# Editing an antibody Fv against a Pseudoalteromonas DUF4402 protein

The site on this DUF4402 domain-containing protein from Pseudoalteromonas posed a mixed chemical problem. Its strands and loops set acidic and basic side chains among methionine, tyrosine and small nonpolar residues, so a binder had to accommodate both charges while covering hydrophobic surface.

Target sequence, possibly one domain of the protein: MIKPILLLSAFYSVNALSQVTVLEPLSFGTIVVVENTPSSSITLLPSGTSSGTNIHIMRNGYPAELLFEGFGARVQINITDSGVHQPLTRINGGTAFTLDNIIYANSIVTNAYGMATLKIGGQLSASGDGQLYLDDNYSTTVEITIAY

Starting Fv: VH: QVQLQQSDAELVKPGASVKISCKASGYNFTDYDIHWVKQKPEQGLEWIGYIYLKQDRIKYNEKFKGKATLTADKSSSTAYMQLNSLTSEDSAVYFCKMVGGDYWGQGTTLTVSS VL: DIVMTQSQKFMSTSLGNRVSVTCKASQNVEIFVAWFQQKPGQSPKTLIYSSNRRASGVPDRFTGSGSGTDFTLTINNVQSEDLAEYFCQQDYTETYTFGGGTKLEIK

Structure prediction before any mutation:
Amino acid sequence: MIKPILLLSAFYSVNALSQVTVLEPLSFGTIVVVENTPSSSITLLPSGTSSGTNIHIMRNGYPAELLFEGFGARVQINITDSGVHQPLTRINGGTAFTLDNIIYANSIVTNAYGMATLKIGGQLSASGDGQLYLDDNYSTTVEITIAY
Amino acid sequence: QVQLQQSDAELVKPGASVKISCKASGYNFTDYDIHWVKQKPEQGLEWIGYIYLKQDRIKYNEKFKGKATLTADKSSSTAYMQLNSLTSEDSAVYFCKMVGGDYWGQGTTLTVSS
Amino acid sequence: DIVMTQSQKFMSTSLGNRVSVTCKASQNVEIFVAWFQQKPGQSPKTLIYSSNRRASGVPDRFTGSGSGTDFTLTINNVQSEDLAEYFCQQDYTETYTFGGGTKLEIK
């Protein structure tokens, strides 16, 4: 059973009142790599809907969720990331997944309380070289940058 | 010492208009939404709209478009709600509320009676 | 419009008990639910915003929980001054819909 997880960290402005909290990391769930081909991939949308090619989903994952607070009322927040093409690896190494995409709204607007949430999905590809994946957790850390 | 002080109760005839005031003190008046809420006797709360002066935003509940008009005067730190074409269905207590600081006015009772 | 349903219109309890007031949204509102207390003859008072954030000056015996569609206000160690009506409100969309209210009586 393979459990790919993205750990998130956020960079935000020098404003000491502003905070971004990671409520949930992104989990692709529990999967089985049926065949390790160049087209073998899994996608998890911010909605929570997931799908795989040559990858069977045993347990559904869930999108990451970020909470924004202290940014002032009705403020547009622009979001970028550093995550494209990072490998997801086991602690002990071996065959990795590649993070192809991180899926999210590139801007959000805070409410009257100065708060907003963001759900983050993603897409992984298998290595595509036919190598076997060991049962383990596979992870990487993605940096989210905000501007407002 | 944030305070929202609303105008006194009104007794008016059907078809008239009324203007309810909400004087704010103890904070920067333009920094927060002022919301208006209707409460009929033995009934729940109903959101009317808000005014947010920092961005010159006014939003209305669709049910109250044409019924309610929201304005404000920065120099007096006072928000206003005008209700037009009054009927008995408009008889209620009306509250102003500062959102983000969580303060409510004391309420203004409106009675529409023929 | 998002409908906020408080299925219990009346609840009775004794001093010192724990009570839970529930609120159900007709669609996902994430965490964006607030709770208000209205004592007889008074203005509403904000207790909770964003599901579980207490407003300033609210005792810690008031707690909020939930996300998505199901939300709960829990009052621990009920006091005589908690005799009030409790309303939920969604602020996920700019329709700001209130629940119908739950009146708490103390035996």
């Amino acid at each position: 059973m393979i459990k790919p997880i993205l750990l998130l960290s956020a960079f935000y402005s020098v404003n000491a009142l502003s905070q971004v909290t990671v409520l949930e990391p992104l989990s692709f769930g529990t999967i089985v790599v049926v065949e390790n081909t160049p087209s073998s991939s899994i996608t998890l949308l911010p909605s929570g809907t997931s799908s795989g090619t040559n990858i069977h989903i045993m347990r559904n994952g869930y999108p990451a969720e970020l909470l924004f607070e202290g940014f002032g009322a009705r403020v547009q927040i622009n979001i970028t990331d550093s995550g494209v093409h990072q490998p997801l690896t086991r602690i002990n190494g071996g065959t990795a997944f590649t993070l192809d995409n991180i899926i999210y709204a590139n801007s959000i607007v805070t409410n009257a309380y100065g708060m907003a949430t963001l759900k983050i999905g993603g897409q992984l590809s298998a290595s595509g070289d036919g190598q076997l994946y060991l049962d383990d957790n596979y992870s990487t850390t993605v940096e989210i940058t905000i501007a407002y | 010492q944030v305070q929202l002080q609303q105008s006194d109760a009104e007794l008016v005839k059907p078809g008239a208009s009324v203007k309810i005031s909400c004087k704010a003190s103890g904070y920067n008046f333009t920094d927060y939404d002022i919301h208006w809420v209707k409460q009929k006797p033995e009934q729940g709360l109903e959101w009317i709209g808000y005014i947010y002066l920092k961005q010159d935003r006014i939003k209305y509940n669709e049910k109250f478009k044409g019924k309610a008009t929201l304005t404000a005067d920065k120099s007096s730190s006072t928000a206003y709600m005008q209700l037009n074409s009054l009927t008995s269905e408009d008889s209620a207590v009306y509250f102003c509320k500062m959102v983000g600081g969580d303060y409510w006015g004391q309420g203004t009772t409106l009675t529409v009676s023929s | 419009d998002i409908v906020m349903t408080q299925s219990q219109k009346f609840m009775s309890t004794s001093l010192g008990n724990r009570v839970s007031v529930t609120c159900k949204a007709s669609q996902n509102v994430e965490i964006f639910v607030a709770w208000f207390q209205q004592k007889p003859g008074q203005s509403p008072k904000t207790l909770i915003y964003s599901s579980n954030r207490r407003a300033s000056g609210v005792p810690d015996r008031f707690t909020g929980s939930g996300s998505g569609t199901d939300f709960t206000l829990t009052i621990n160690n009920v006091q005589s001054e908690d005799l009030a009506e409790y309303f939920c409100q969604q602020d996920y969309t700019e329709t700001y819909t209130f629940g119908g209210g739950t009146k708490l009586e103390i035996k």

The prefixes H: and L: mark the antibody's heavy and light chains, and unprefixed residues belong to the target. Numbering is sequential along each chain. All structures and binding changes were computed, with each mutant judged by its predicted interface, and none was measured.

In the starting model, Arg74 formed salt bridges with H:Asp33 and L:Glu94 and was flanked by heavy-chain tyrosines. H:Val99 and L:Tyr49 covered Tyr113, L:Phe32 lay against Ala116 and Thr117, and L:Arg53 paired with Glu69. This design served as the initial running best.

## H:Tyr50 to Glu

Changing H:Tyr50 to Glu in CDR-H2 gave a mutant that ranked far lower than the starting design. The tyrosine had rested against Arg74, whereas the mutant could not be placed on the target with confidence. Although glutamate can pair with arginine, Arg74 already had acidic partners, and another carboxylate in place of a ring may have crowded like charges together. The edit was discarded.

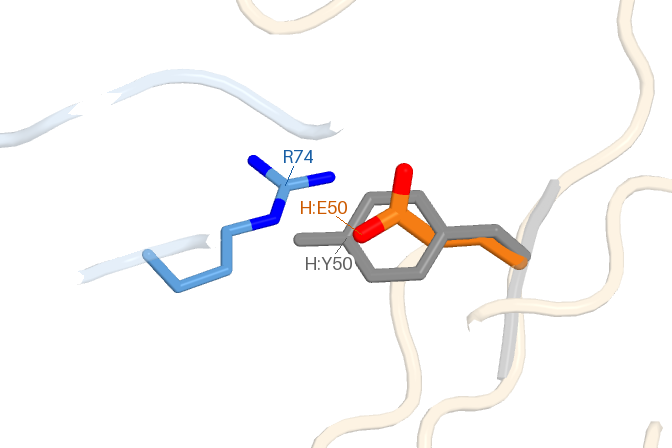
H:Tyr50 to Glu beside Arg74, overlaid on the earlier pose, with the old side chain gray, the new one orange and target residues blue. Only one of the repeated predictions is pictured each time, with dashes for its possible hydrogen bonds; the discussion ignores those that don't recur across predictions.

## L:Tyr49 to Leu

The framework edit L:Tyr49 to Leu was predicted to be tolerated, without a gain. Leucine covered Tyr113 and Met115 as tyrosine had, suggesting that an aromatic ring was unnecessary here. Elsewhere, H:Lys97 gained a hydrogen bond to Tyr113 and L:Arg53 met Leu67, while H:Gln55 and L:Tyr96 lost their hydrogen bonds to Arg74. Tyrosine was retained.

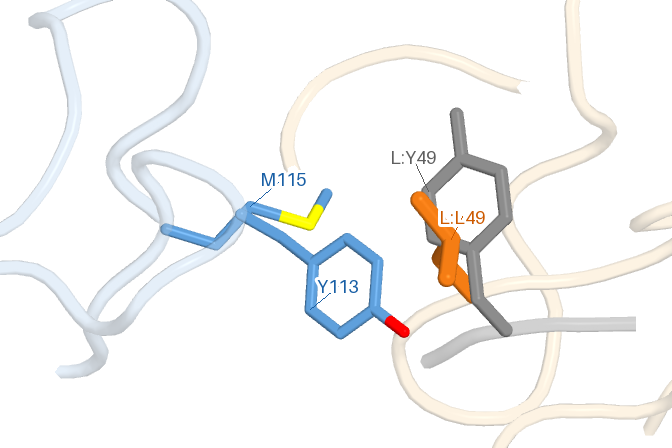
L:Tyr49 to Leu, shown with Tyr113 and Met115.

## H:Asp33 to Glu

With H:Asp33 to Glu in CDR-H1, the modelled interface improved. Both acids formed a salt bridge with Arg74, and H:Tyr50 ceased to pack against that arginine. The additional methylene may have let the carboxylate approach more comfortably in this background, though the contacts alone did not establish why. This mutant became the running best.

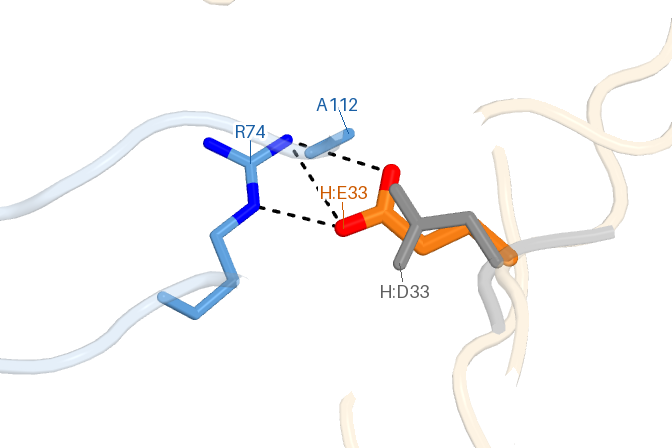
H:Asp33 to Glu, shown with Arg74 and Ala112.

## L:Asp91 to Gly

The mutant carrying L:Asp91 to Gly in CDR-L3 scored far below the running best. Aspartate had only grazed Tyr113, and glycine made a backbone hydrogen bond to it, but the pose shifted. H:Val2, H:Tyr27 and H:Tyr32 came to lie against Leu17, while H:Tyr52 and H:Gln55 lost their contacts with Arg74 and H:Val99 left Ala112. The aspartate may have supported the loop shape needed for the original pose, and it stayed.

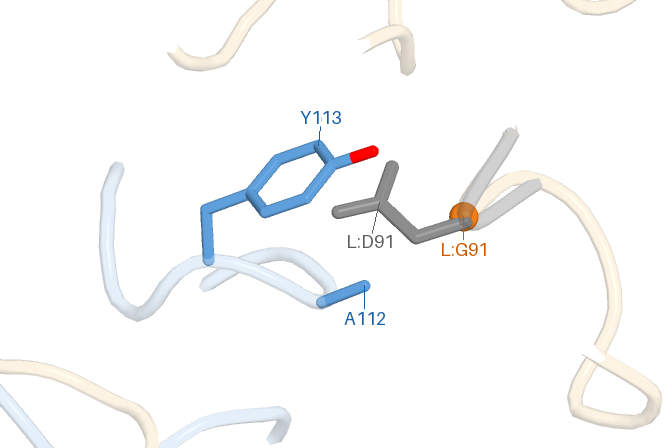
L:Asp91 to Gly near Ala112 and Tyr113, with the old binder overlaid on the new pose.

## H:Asp56 to Gly

H:Asp56 to Gly left the ranking essentially unchanged. Neither residue at this CDR-H2 position made a persistent contact with the target, which probably explained why the charge could be removed with so little effect. The edit was not carried forward.

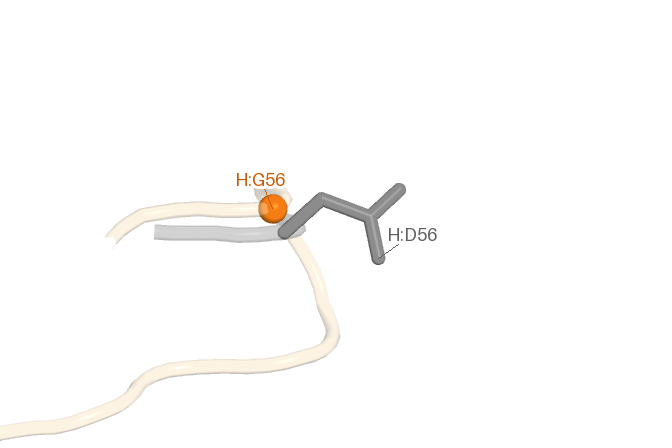
H:Asp56 to Gly, with no target residue close enough to be drawn.

## L:Ile31 to Lys

On changing L:Ile31 to Lys in CDR-L1, the modelled interface deteriorated sharply. Isoleucine had lightly touched Leu67 and Thr117, whereas lysine brushed Leu23 and Glu65 without forming a salt bridge. A poorly compensated charge may have suited this partly nonpolar surface less than a compact hydrocarbon, although such faint contacts did not fully explain the size of the loss. Isoleucine was kept.

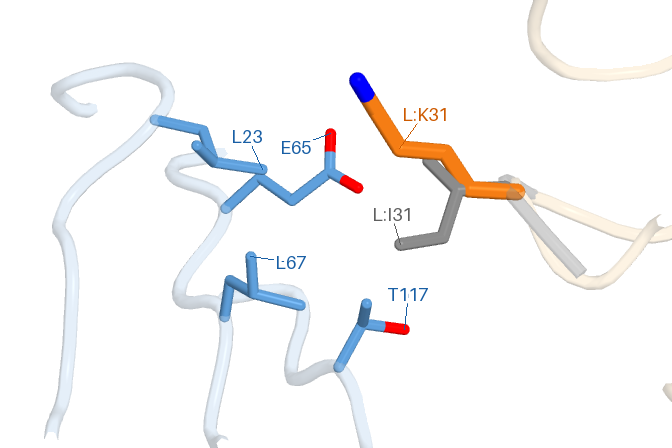
L:Ile31 to Lys, shown with Leu23, Glu65, Leu67 and Thr117.

## H:Gly100 to Ser

In CDR-H3, H:Gly100 to Ser scored about level with the running best. Glycine had made only glancing contact with Ala112 and Tyr113. Serine packed against Tyr113, and H:Tyr50 regained its contact with Arg74. There was apparently room for a small side chain, but filling it brought no predicted benefit, so glycine remained.

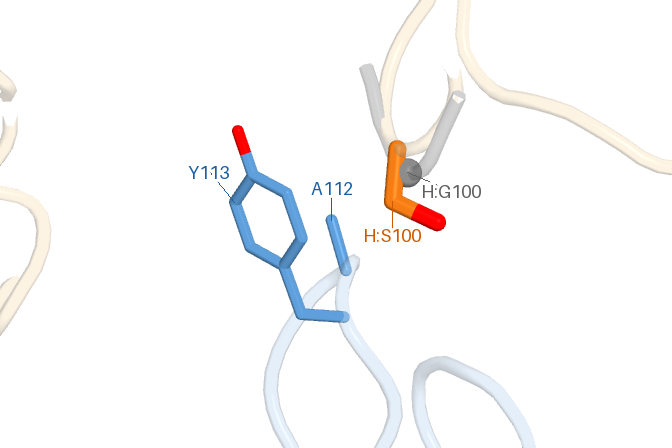
H:Gly100 to Ser, shown with Ala112 and Tyr113.

## H:Gly101 to Pro

H:Gly101 to Pro, also in CDR-H3, was predicted to be advantageous. Neither residue made steady contact with the target, so direct interactions did not explain the gain. Proline restricts the backbone far more than glycine, and it may have held the loop in a shape suited to Ala112 and Tyr113. The mutant, now carrying H:Glu33 and H:Pro101, became the running best.

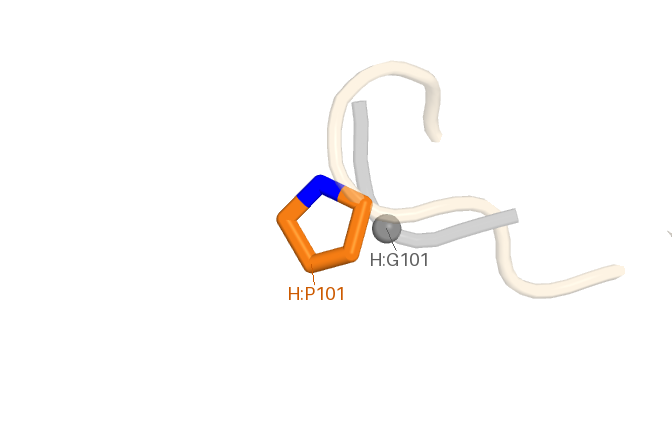
H:Gly101 to Pro, with no target residue within drawing range.

## H:Val99 to Tyr

The CDR-H3 edit H:Val99 to Tyr ranked lower than the running best. Tyrosine lay against Ala112 and Tyr113 just as valine had, but H:Glu33 lost its packing on Ala112 and L:Tyr49 lost Met115. The larger ring may have displaced its neighbours without reaching useful new surface. Valine was retained.

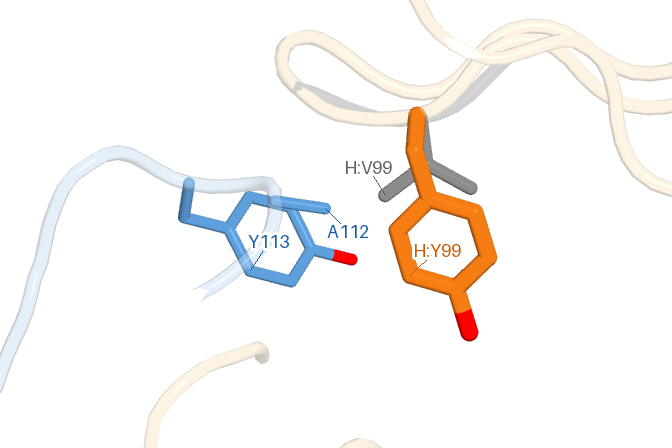
H:Val99 to Tyr, shown with Ala112 and Tyr113.

## H:Tyr50 to His

H:Tyr50 to His made little difference to the modelled interface. Histidine only skimmed Arg74, against which tyrosine had packed. Meanwhile, L:Glu94 packed more closely on Arg74 and H:Glu33 lost contact with Ala112. Taken with the glutamate mutant, this suggested that a ring without negative charge mattered more here than close packing. The edit was not adopted.

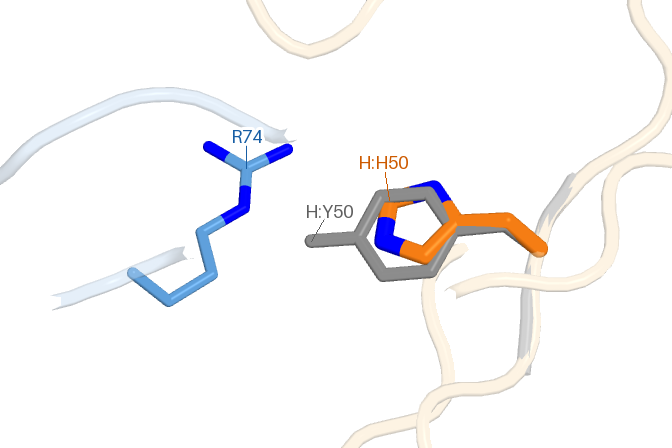
H:Tyr50 to His, shown with Arg74.

## H:Glu33 to Asp

The reversion H:Glu33 to Asp ranked about the same as the running best. Aspartate preserved the salt bridge with Arg74 but gave up glutamate's packing on Ala112, while H:Tyr50 gained a hydrogen bond to Arg74. The earlier advantage of glutamate thus appeared to depend on context, since either acid served once H:Pro101 was present. Glutamate stayed in place.

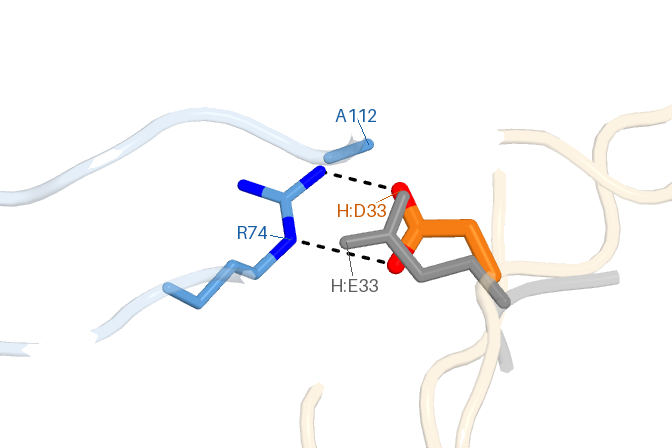
H:Glu33 to Asp, shown with Arg74 and Ala112.

## L:Tyr49 to Gln

L:Tyr49 to Gln was predicted to be neutral. Glutamine maintained the contact with Tyr113 but not that with Met115. Because leucine had also been tolerated, this position seemed to accept aromatic, aliphatic and uncharged polar side chains alike, all of which reached Tyr113. The running best was unchanged.

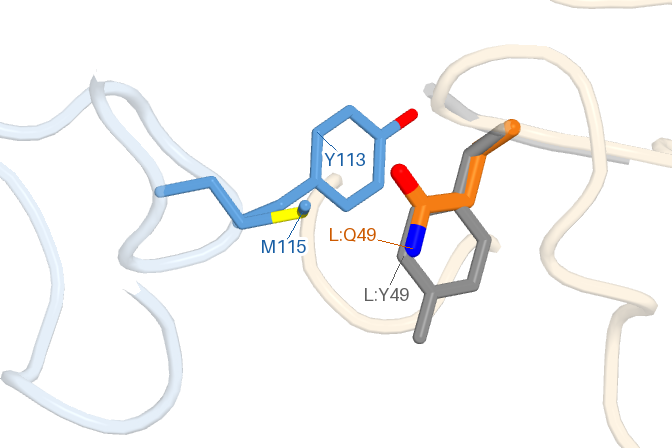
L:Tyr49 to Gln, shown with Tyr113 and Met115.

## L:Tyr96 to Asp

Changing L:Tyr96 to Asp in CDR-L3 neither raised nor lowered the ranking appreciably. The hydrogen bond to Arg74 disappeared, and aspartate found no lasting target partner. However, H:Tyr52 gained contact with Ala73, L:Phe32 reached Asn111 and Met115, and H:Arg57 no longer sat close to the like charge of Arg74. These adjustments may have offset the lost bond. The edit was set aside.

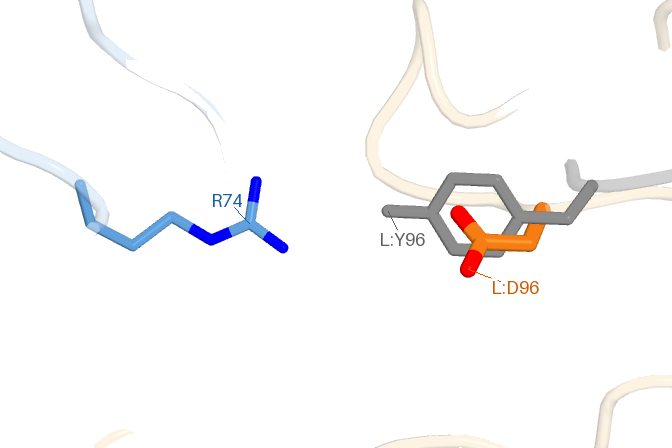
L:Tyr96 to Asp, shown with Arg74.

## H:Thr30 to Ile

The mutant with H:Thr30 to Ile in CDR-H1 scored on a par with the running best. Neither side chain engaged the target consistently, so the added hydrophobicity presumably had nothing to act on. Threonine was kept.

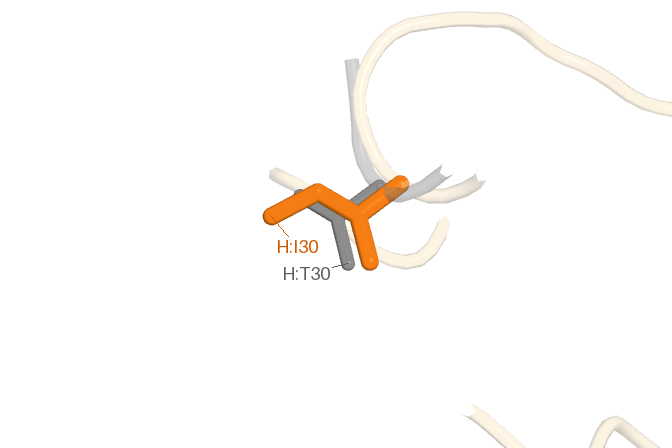
H:Thr30 to Ile, with no target residue near enough to be shown.

## The resulting design

The best design combined H:Asp33 to Glu with H:Gly101 to Pro. It ranked far higher than the start, although its predicted interface was only moderately confident.

Final Fv: VH: QVQLQQSDAELVKPGASVKISCKASGYNFTDYEIHWVKQKPEQGLEWIGYIYLKQDRIKYNEKFKGKATLTADKSSSTAYMQLNSLTSEDSAVYFCKMVGPDYWGQGTTLTVSS VL: DIVMTQSQKFMSTSLGNRVSVTCKASQNVEIFVAWFQQKPGQSPKTLIYSSNRRASGVPDRFTGSGSGTDFTLTINNVQSEDLAEYFCQQDYTETYTFGGGTKLEIK

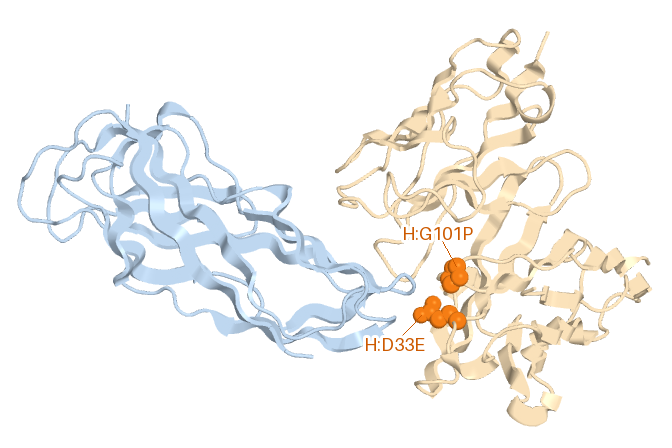
The whole final complex, with the target pale blue, the binder pale orange and the side chains that differ from the start as orange spheres.

## What the predictions favored at this site

The predicted interface centred on Arg74, paired with an acid at H:33 and with L:Glu94. H:Tyr50 and H:Tyr52 flanked the arginine, and H:Gln55 hydrogen-bonded to its backbone. Position H:50 accepted tyrosine or histidine, whereas the hydrogen bond from L:Tyr96 appeared dispensable.

At Ala112 and Tyr113, the predictions favored compact valine at H:99 and a loop containing H:Pro101, with H:Asp102 hydrogen-bonding to Tyr113 in the final model. Position L:49 was permissive. L:Ile31 and L:Phe32 supplied nonpolar cover around Thr117, and L:Arg53 paired with Glu69. Like charges remained close at H:Arg57 and Arg74, and at L:Glu30 and Glu65, but neither antibody residue was edited.

The changes predicted to be damaging, and hence to be avoided, were glutamate at H:50, a bulky tyrosine at H:99, lysine at L:31 and glycine at L:91. The last two showed that even residues with only faint target contact could matter greatly to the modelled interface.